# Fitting an antibody to a PilT protein domain

How can one binder cover oily side chains while also satisfying the acidic groups beside them? This site on the PilT protein domain protein from Virgisporangium ochraceum mixes methionines and leucines, which favor burial, with glutamate and aspartate, which are costly to strip of water.

Target sequence: MSVLVLDTSAIVAFTQGSVDVGEPIAEVRDSGGTILVPVVCVVEAARTVDAAMLHLLTEHPACELVPLTGNEWPMAATTTLMLGRLDLATSLMAAASRGGFVLTGEPLAYGALGEDVVISLGA

Starting antibody Fv: VH: EVQLVESGAEVKKPGSSVKVSCMASGGIFSAQAISWVRQAPGQGLEWMGGILIIFDTTNYAQKFQGRVTITADASTSTVYMELSSLRSEDTAVYYCARVVILKDDNGTPRKSRVWGQGTTVTVSS VL: QSALTQPASLSGSPGQSITISCSGSSSDAILMNSVSWYQQHPGKAPKLIIYDVSNRASGVSDRLSGSKSGTTASLTISGLQAEDEADYYCSSLNEFLVRVFGGGTKLTVL

Co-folded model of the target and the binder:
């Protein structure tokens, strides 16, 4: 079964009706997999996209919201130092802990840490 | 500045194991993802697996699942690839590799890949 | 898509353009958004030349370009030079989210 993490850019793309996000989500759901939605990424997406569209994603039965928990702060701090952004760090941490992949529109932002763990949405 | 140095060539018998080392220098060791790629004589490239060091997470190609183990030792800045139950078909050059991000002349970040020099493993009876 | 299909060999004349194809199966076109291209001269490690379909790796000439249509990626080399004679491999994630290489294309510059 597949685990797919939506980062901020993928969440934004979903709210804009991107089939490049919708199709992988549907494929993961149909295979019995899980869509992980990091809470920090939702917060970043909310800065620019309508909350009604975010609710559509976060309330979907196939989607699991992933919080940044208190015990995770040391890894989150270290990973944020490497990536420069907490939202990217929580996406990568979720993928690593659950054996999944990050769907992203900005694969280069993950640098060397993203090798073989990110799936690009494309241009 | 970023370099990957692999261990020397090995000659092995069928049924044994080989453990190839890849010492990483330059940059922060835990911030690296190291991949292993092999190439049999006269043949193409074959991805074996990789490790994301910060989380100690590995991903292996299905063909090698159960025979390959990739590990990291931060105290020596070294990643290891161990391949067990060797066969003659495992005769190949084994490369470790990682991604680096370099700026071009305009300051635009671009991906590059650094390779070890390759380790020749020969499996013969 | 467990395999990437490339032509085994291609040739071109100096100054011409050549295009090397890399086809995956049709079921997962998004996985081809992560396609990379590698150049390998005899006796050397491979060199990354294109990543994420169309981005040139550091230090790679603008004579090399990449594109994608559906599940087929293409590497185009314009203004062929003798130094372009090499083996070329595409790489992408397969449907099991494992990296795979194409079989390789031997490019000869005549």
């Amino acid at each position: 079964m597949s685990v797919l993490v939506l980062d901020t850019s993928a969440i934004v793309a979903f709210t804009q009706g991107s089939v490049d996000v919708g199709e992988p989500i549907a494929e993961v759901r149909d295979s019995g997999g899980t869509i992980l939605v990091p809470v920090v990424c939702v917060v970043e997406a909310a800065r620019t996209v309508d909350a009604a569209m975010l609710h559509l994603l976060t309330e979907h039965p196939a989607c699991e919201l992933v919080p940044l928990t208190g015990n995770e702060w040391p890894m989150a701090a270290t990973t944020t130092l490497m990536l420069g952004r907490l939202d990217l760090a929580t996406s990568l941490m979720a993928a690593a802990s659950r054996g999944g992949f990050v769907l992203t529109g900005e694969p280069l932002a993950y640098g060397a840490l993203g090798e073989d763990v990110v799936i690009s949405l494309g241009a | 500045e970023v370099q990957l140095v692999e261990s020397g060539a090995e000659v092995k018998k069928p049924g044994s194991s080989v453990k190839v080392s890849c010492m990483a220098s330059g940059g922060i060791f835990s911030a690296q993802a190291i991949s292993w790629v092999r190439q049999a004589p006269g043949q193409g490239l074959e991805w074996m697996g990789g490790i994301l060091i910060i989380f100690d997470t590995t991903n292996y190609a299905q063909k090698f699942q159960g025979r390959v183990t990739i590990t990291a030792d931060a105290s020596t800045s070294t990643v290891y690839m161990e391949l067990s139950s060797l066969r003659s078909e495992d005769t190949a050059v084994y490369y470790c590799a990682r991604v680096v991000i370099l700026k071009d002349d305009n300051g635009t970040p671009r991906k590059s890949r650094v390779w070890g020099q390759g380790t020749t493993v020969t499996v013969s009876s | 898509q467990s395999a990437l299909t490339q032509p085994a060999s291609l040739s071109g004349s100096p100054g011409q353009s050549i295009t090397i194809s890399c086809s995956g199966s049709s079921s997962d076109a998004i996985l081809m958004n992560s396609v990379s291209w590698y150049q390998q001269h005899p006796g050397k490690a491979p060199k990354l030349i294109i990543y994420d379909v169309s981005n040139r790796a550091s230090g790679v000439s603008d004579r090399l370009s990449g594109s994608k249509s559906g599940t087929t990626a293409s590497l185009t080399i314009s203004g062929l030079q003798a130094e372009d004679e090499a083996d070329y491999y595409c790489s992408s994630l397969n449907e099991f989210l494992v990296r795979v290489f194409g079989g390789g294309t031997k490019l000869t510059v005549l």

Binder residues carry H: for the heavy chain or L: for the light chain, and target residues have no prefix. Numbering runs sequentially along each chain, without an antibody scheme. All structures and binding effects here come from computation, not experiment.

## Round 1

Problem: What does H:S35N, a swap of hydroxyl for amide in CDR-H1, do to binding?

Solution: It is predicted to strengthen binding and is carried forward. The serine hydrogen bonds to D116, whereas the asparagine only grazes E115 and D116. The light chain also shifts, gaining contacts with M1, G100 and L103 while giving up some with S120 and G122. The benefit may lie in that rearrangement, since the local contacts do not explain it.

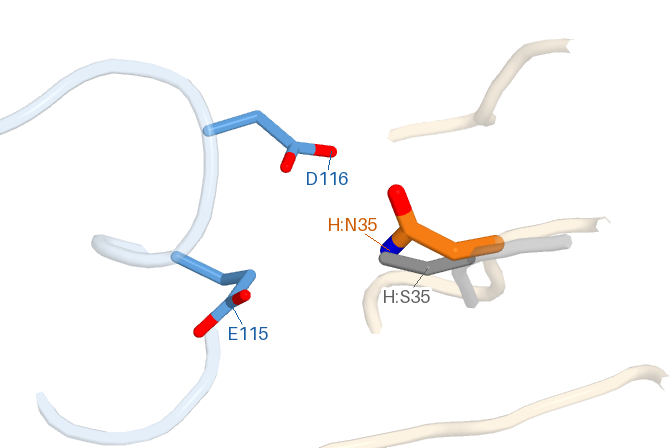
H:S35N beside E115 and D116, with the old side chain in gray, the new one in orange and target residues in blue. Only one of the repeated predictions is pictured each time, with dashes for its possible hydrogen bonds; only those that persist from model to model count as bonds in the text.

## Round 2

Problem: How does adding a negative charge to CDR-H1 with H:S30D affect affinity?

Solution: The mutation is expected to reduce affinity sharply and is dropped. Both side chains lie at the fringe of M82 and L113, and H:K111 even gains contact with L108. The contacts leave the loss unexplained, though a carboxylate may be poorly hydrated near these nonpolar residues.

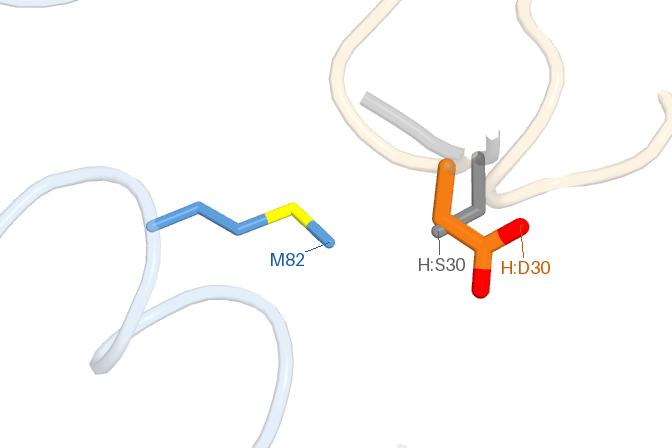
H:S30D beside target M82.

## Round 3

Problem: What follows from changing CDR-H2 and CDR-L1 together with H:F55Y/L:A29I/L:I30G?

Solution: The trio is predicted to weaken binding greatly, so the round 1 design stays. H:Y55 retains the phenylalanine's contacts with M75, L92, M93 and A96 and adds a hydrogen bond to T79. Position L:29 has no lasting contact in either form. Glycine at L:30 loses the isoleucine's packing against M1, P24, L103 and I119 and merely brushes E27.

Losing that packing is a plausible cause, but the three effects cannot be separated. New hydrogen bonds elsewhere, to D116 and E27, do not rescue the combination.

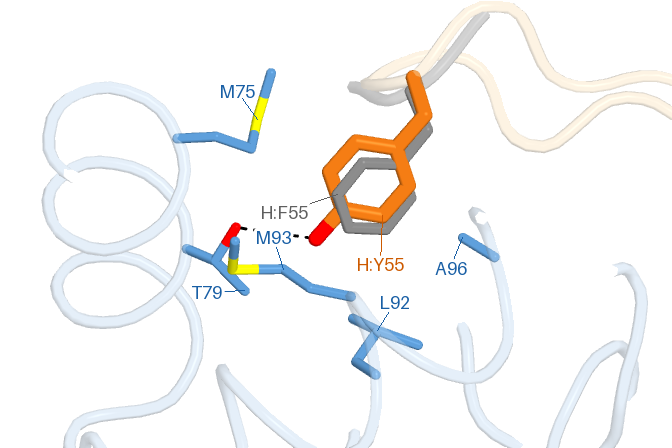
H:F55Y among target M75, T79, L92, M93 and A96.

## Round 4

Problem: What happens when H:F55N alone replaces the aromatic ring with a small amide?

Solution: This is predicted to impair binding severely, and phenylalanine is retained. Its ring rests against the helical residues M75, L92, M93 and A96, while the variant cannot be placed reliably on the target. Asparagine is probably too small and polar to cover this hydrophobic patch.

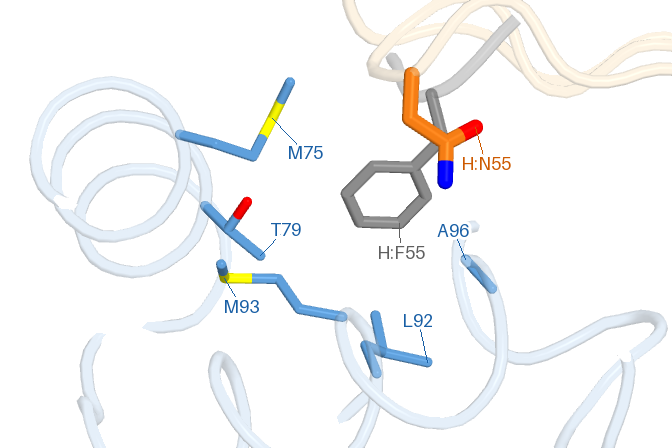
H:F55N laid onto the earlier design's pose, with target M75, T79, L92, M93 and A96.

## Round 5

Problem: How does H:L52Y/H:F55I/L:L97V, in CDR-H2 and CDR-L3, compare with the best design so far?

Solution: The set is expected to reduce affinity substantially and is discarded. H:Y52 keeps the leucine's contact with L113, reaches D116 and V117, and hydrogen bonds to the D116 backbone. L:V97 stays against F101, trading G100 for G99. H:I55, however, only skims the patch that phenylalanine covers. Hydrophobicity without the ring's size and shape may be insufficient there, although the other mutations could contribute.

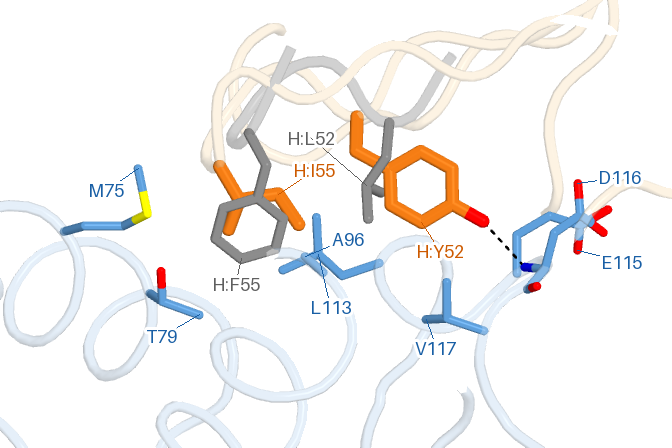
H:L52Y/H:F55I with target M75, T79, A96, L113, E115, D116 and V117.

## Round 6

Problem: What is the effect of L:N94V, which puts a branched nonpolar side chain in CDR-L3?

Solution: It is predicted to improve binding greatly and joins H:S35N in the best design so far. The asparagine has no persistent target contact, and the valine only just reaches F101. Elsewhere, H:I28 meets M82, H:W47 meets D116 and H:K111 meets L108, while H:I54 leaves M82 and L:L97 leaves G100 and F101. With so little direct contact, valine may act by changing the loop's shape or how the antibody sits.

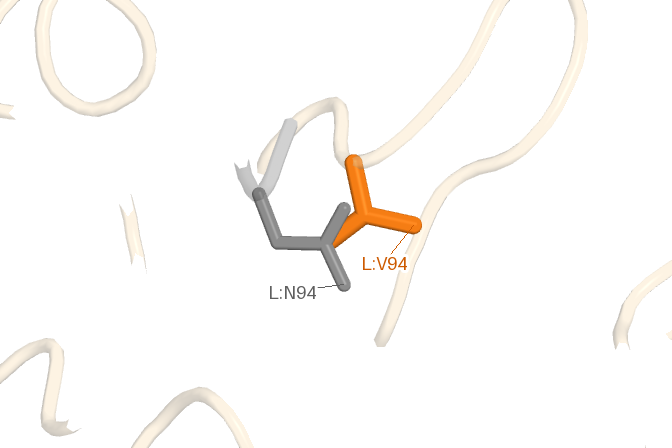
L:N94V, with no target residue close enough to be drawn.

## Round 7

Problem: Does removing a hydroxyl from CDR-H3 with H:T108I alter binding?

Solution: Predicted binding is essentially unchanged, and threonine stays. Neither residue makes steady contact with the target, so the added hydrophobic surface apparently has nothing to cover.

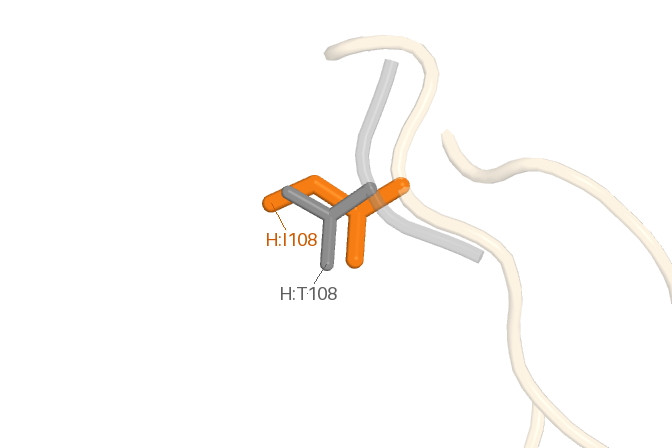
H:T108I, with no target residue near enough to show.

## Round 8

Problem: What comes of moving a side-chain branch in CDR-H1 with H:I28L?

Solution: Affinity is expected to stay about level, so isoleucine remains. Leucine makes lighter contact with M82, and H:A31 also loses its packing there, but H:I54 moves in. These residues seem able to compensate for one another around the flexible methionine.

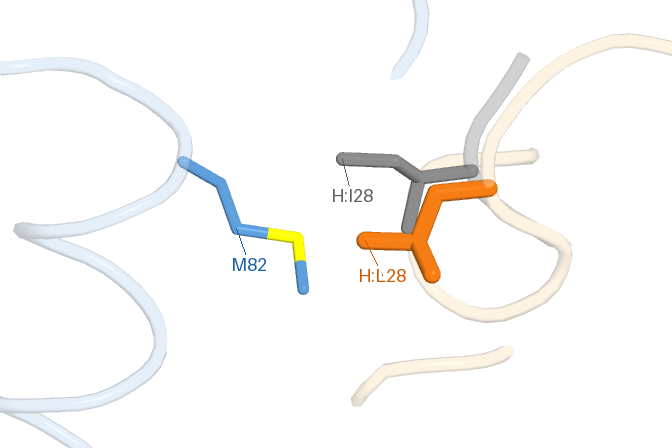
H:I28L next to target M82.

## Round 9

Problem: How does the design respond to a polar ring in CDR-L3, introduced by L:L93H?

Solution: No appreciable change in binding is predicted, and the mutation is set aside. Histidine preserves the leucine's contacts with F101 and D116, adds I119 and hydrogen bonds to the backbone of V118. Heavy-chain packing also shifts around T78 and M82. The new bond may only repay the cost of taking a polar ring out of water.

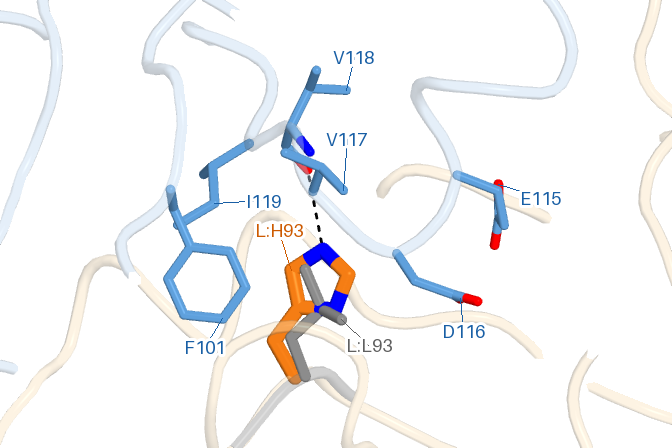
L:L93H with target F101 and the stretch from E115 to I119.

## Round 10

Problem: What does the bulkier H:N35H do in CDR-H1?

Solution: It is expected to leave affinity much as it is and is not adopted. Like asparagine, histidine makes only glancing contact with D116, so its extra size brings no evident new interaction.

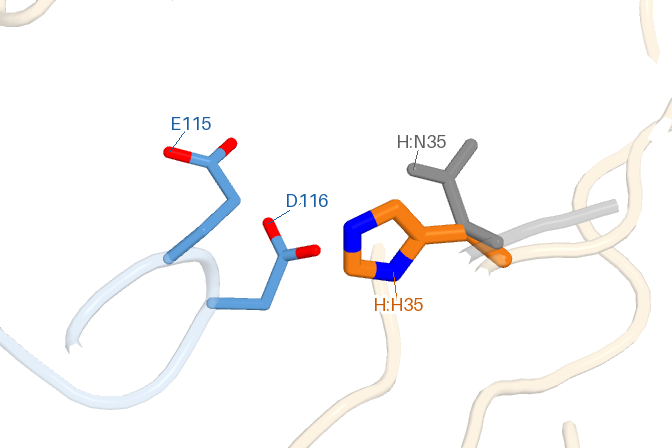
H:N35H near target E115 and D116.

## Round 11

Problem: How does the framework mutation L:Y51L affect binding?

Solution: The predicted effect is negligible, and tyrosine is kept. A marginal contact with L108 gives way to one with E115. The salt bridge from H:R113 to E115 disappears, and the acidic L:D52 comes near that same glutamate. Both changes look unfavorable, and the contacts do not show why they are tolerated.

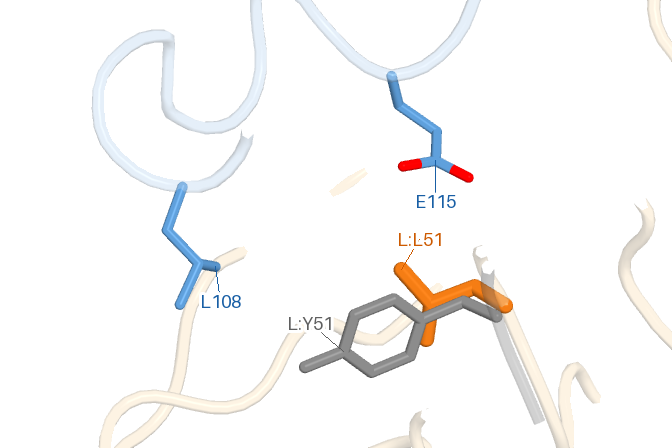
L:Y51L with target L108 and E115.

## Round 12

Problem: What do the conservative swaps H:I28V/H:I101M/L:D28E, in CDR-H1, CDR-H3 and CDR-L1, add up to?

Solution: Together they are predicted to make little difference to binding, and none is kept. The shorter H:V28 loosens its hold on M82, while H:M101 lies against G111 as isoleucine does. L:E28 turns a faint contact with M1 into packing and a hydrogen bond to its backbone. Gains and losses may cancel, or each may be small.

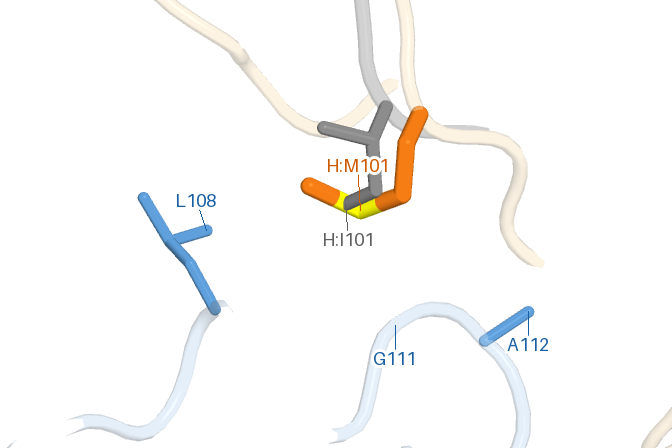
H:I101M beside target L108, G111 and A112.

## Round 13

Problem: What happens when L:V94M gives CDR-L3 a longer, more flexible side chain?

Solution: Expected affinity holds about steady, so valine stays. Methionine likewise only brushes F101, and H:A31 loses its packing against M82. Two quite different nonpolar shapes perform alike, which suggests that a precise fit to the target is not what matters here.

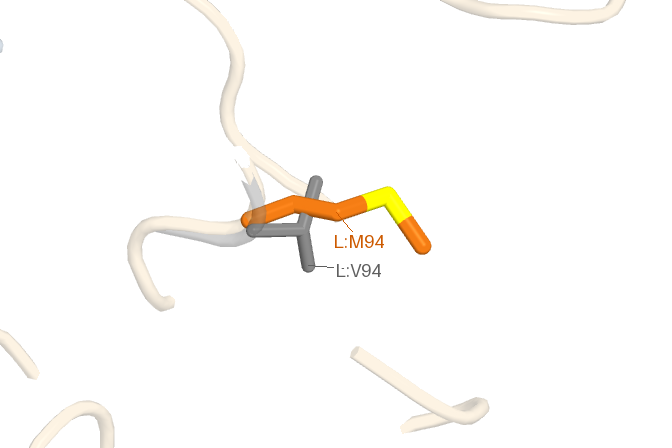
L:V94M, with no target residue within drawing distance.

## Round 14

Problem: How does shrinking three side chains in CDR-H1 and CDR-H2 with H:A31G/H:N35S/H:T58A affect affinity?

Solution: The combination is expected to enhance affinity and is adopted. H:G31 exchanges the alanine's packing against M82 for light contacts with M82, A112 and L113. H:S35 restores the starting residue but, like asparagine, only grazes D116. Position H:58 has no steady contact before or after, and L:L93 gains I119.

A subtle change in loop geometry could be responsible, but no single mutation can be credited. In particular, the result does not show that serine itself now outperforms asparagine.

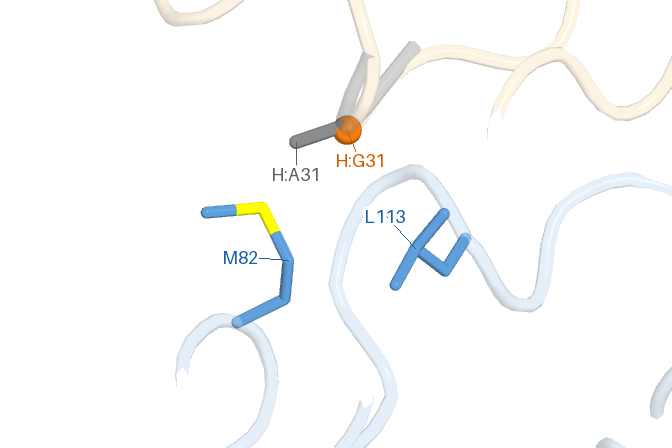
H:A31G near target M82 and L113.

## What does this target want from a binder?

The best design overall comes from round 14. It differs from the start by H:A31G/H:T58A/L:N94V, has a confidently modelled interface and is predicted to bind much more strongly.

Final sequence: VH: EVQLVESGAEVKKPGSSVKVSCMASGGIFSGQAISWVRQAPGQGLEWMGGILIIFDTANYAQKFQGRVTITADASTSTVYMELSSLRSEDTAVYYCARVVILKDDNGTPRKSRVWGQGTTVTVSS VL: QSALTQPASLSGSPGQSITISCSGSSSDAILMNSVSWYQQHPGKAPKLIIYDVSNRASGVSDRLSGSKSGTTASLTISGLQAEDEADYYCSSLVEFLVRVFGGGTKLTVL

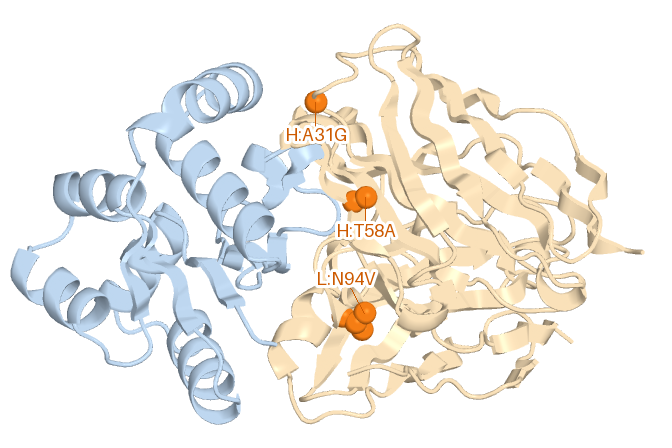
The final complex, with the target in pale blue, the binder in pale orange and side chains that differ from the start as orange spheres.

The predictions favor hydrophobic cover for the target's helices. The clearest case is phenylalanine at H:55, against M75, L92, M93 and A96, supported by the aliphatic H:L52 and H:I54 around L113, T78 and T79. On the light chain, L:I30 covers M1, P24, L103 and I119, while L:L31, L:L93 and L:F96 extend the nonpolar contact around F101 and V117.

The acidic E115 and D116 pair with H:R113, and D116 also with L:R99. Positive side chains suit these partners, though neither arginine is tested by mutation and one variant loses the E115 bridge at no clear cost.

At L:94, the predictions favor valine or methionine over asparagine despite minimal contact, and small residues at H:31, H:35 and H:58 are favored as a set. They argue against aspartate at H:30 and asparagine at H:55 and, less directly, against other replacements of H:F55 or removal of the L:I30 side chain. Extra hydrogen bonds are no reliable route to better predicted binding, especially when hydrophobic packing is lost alongside them.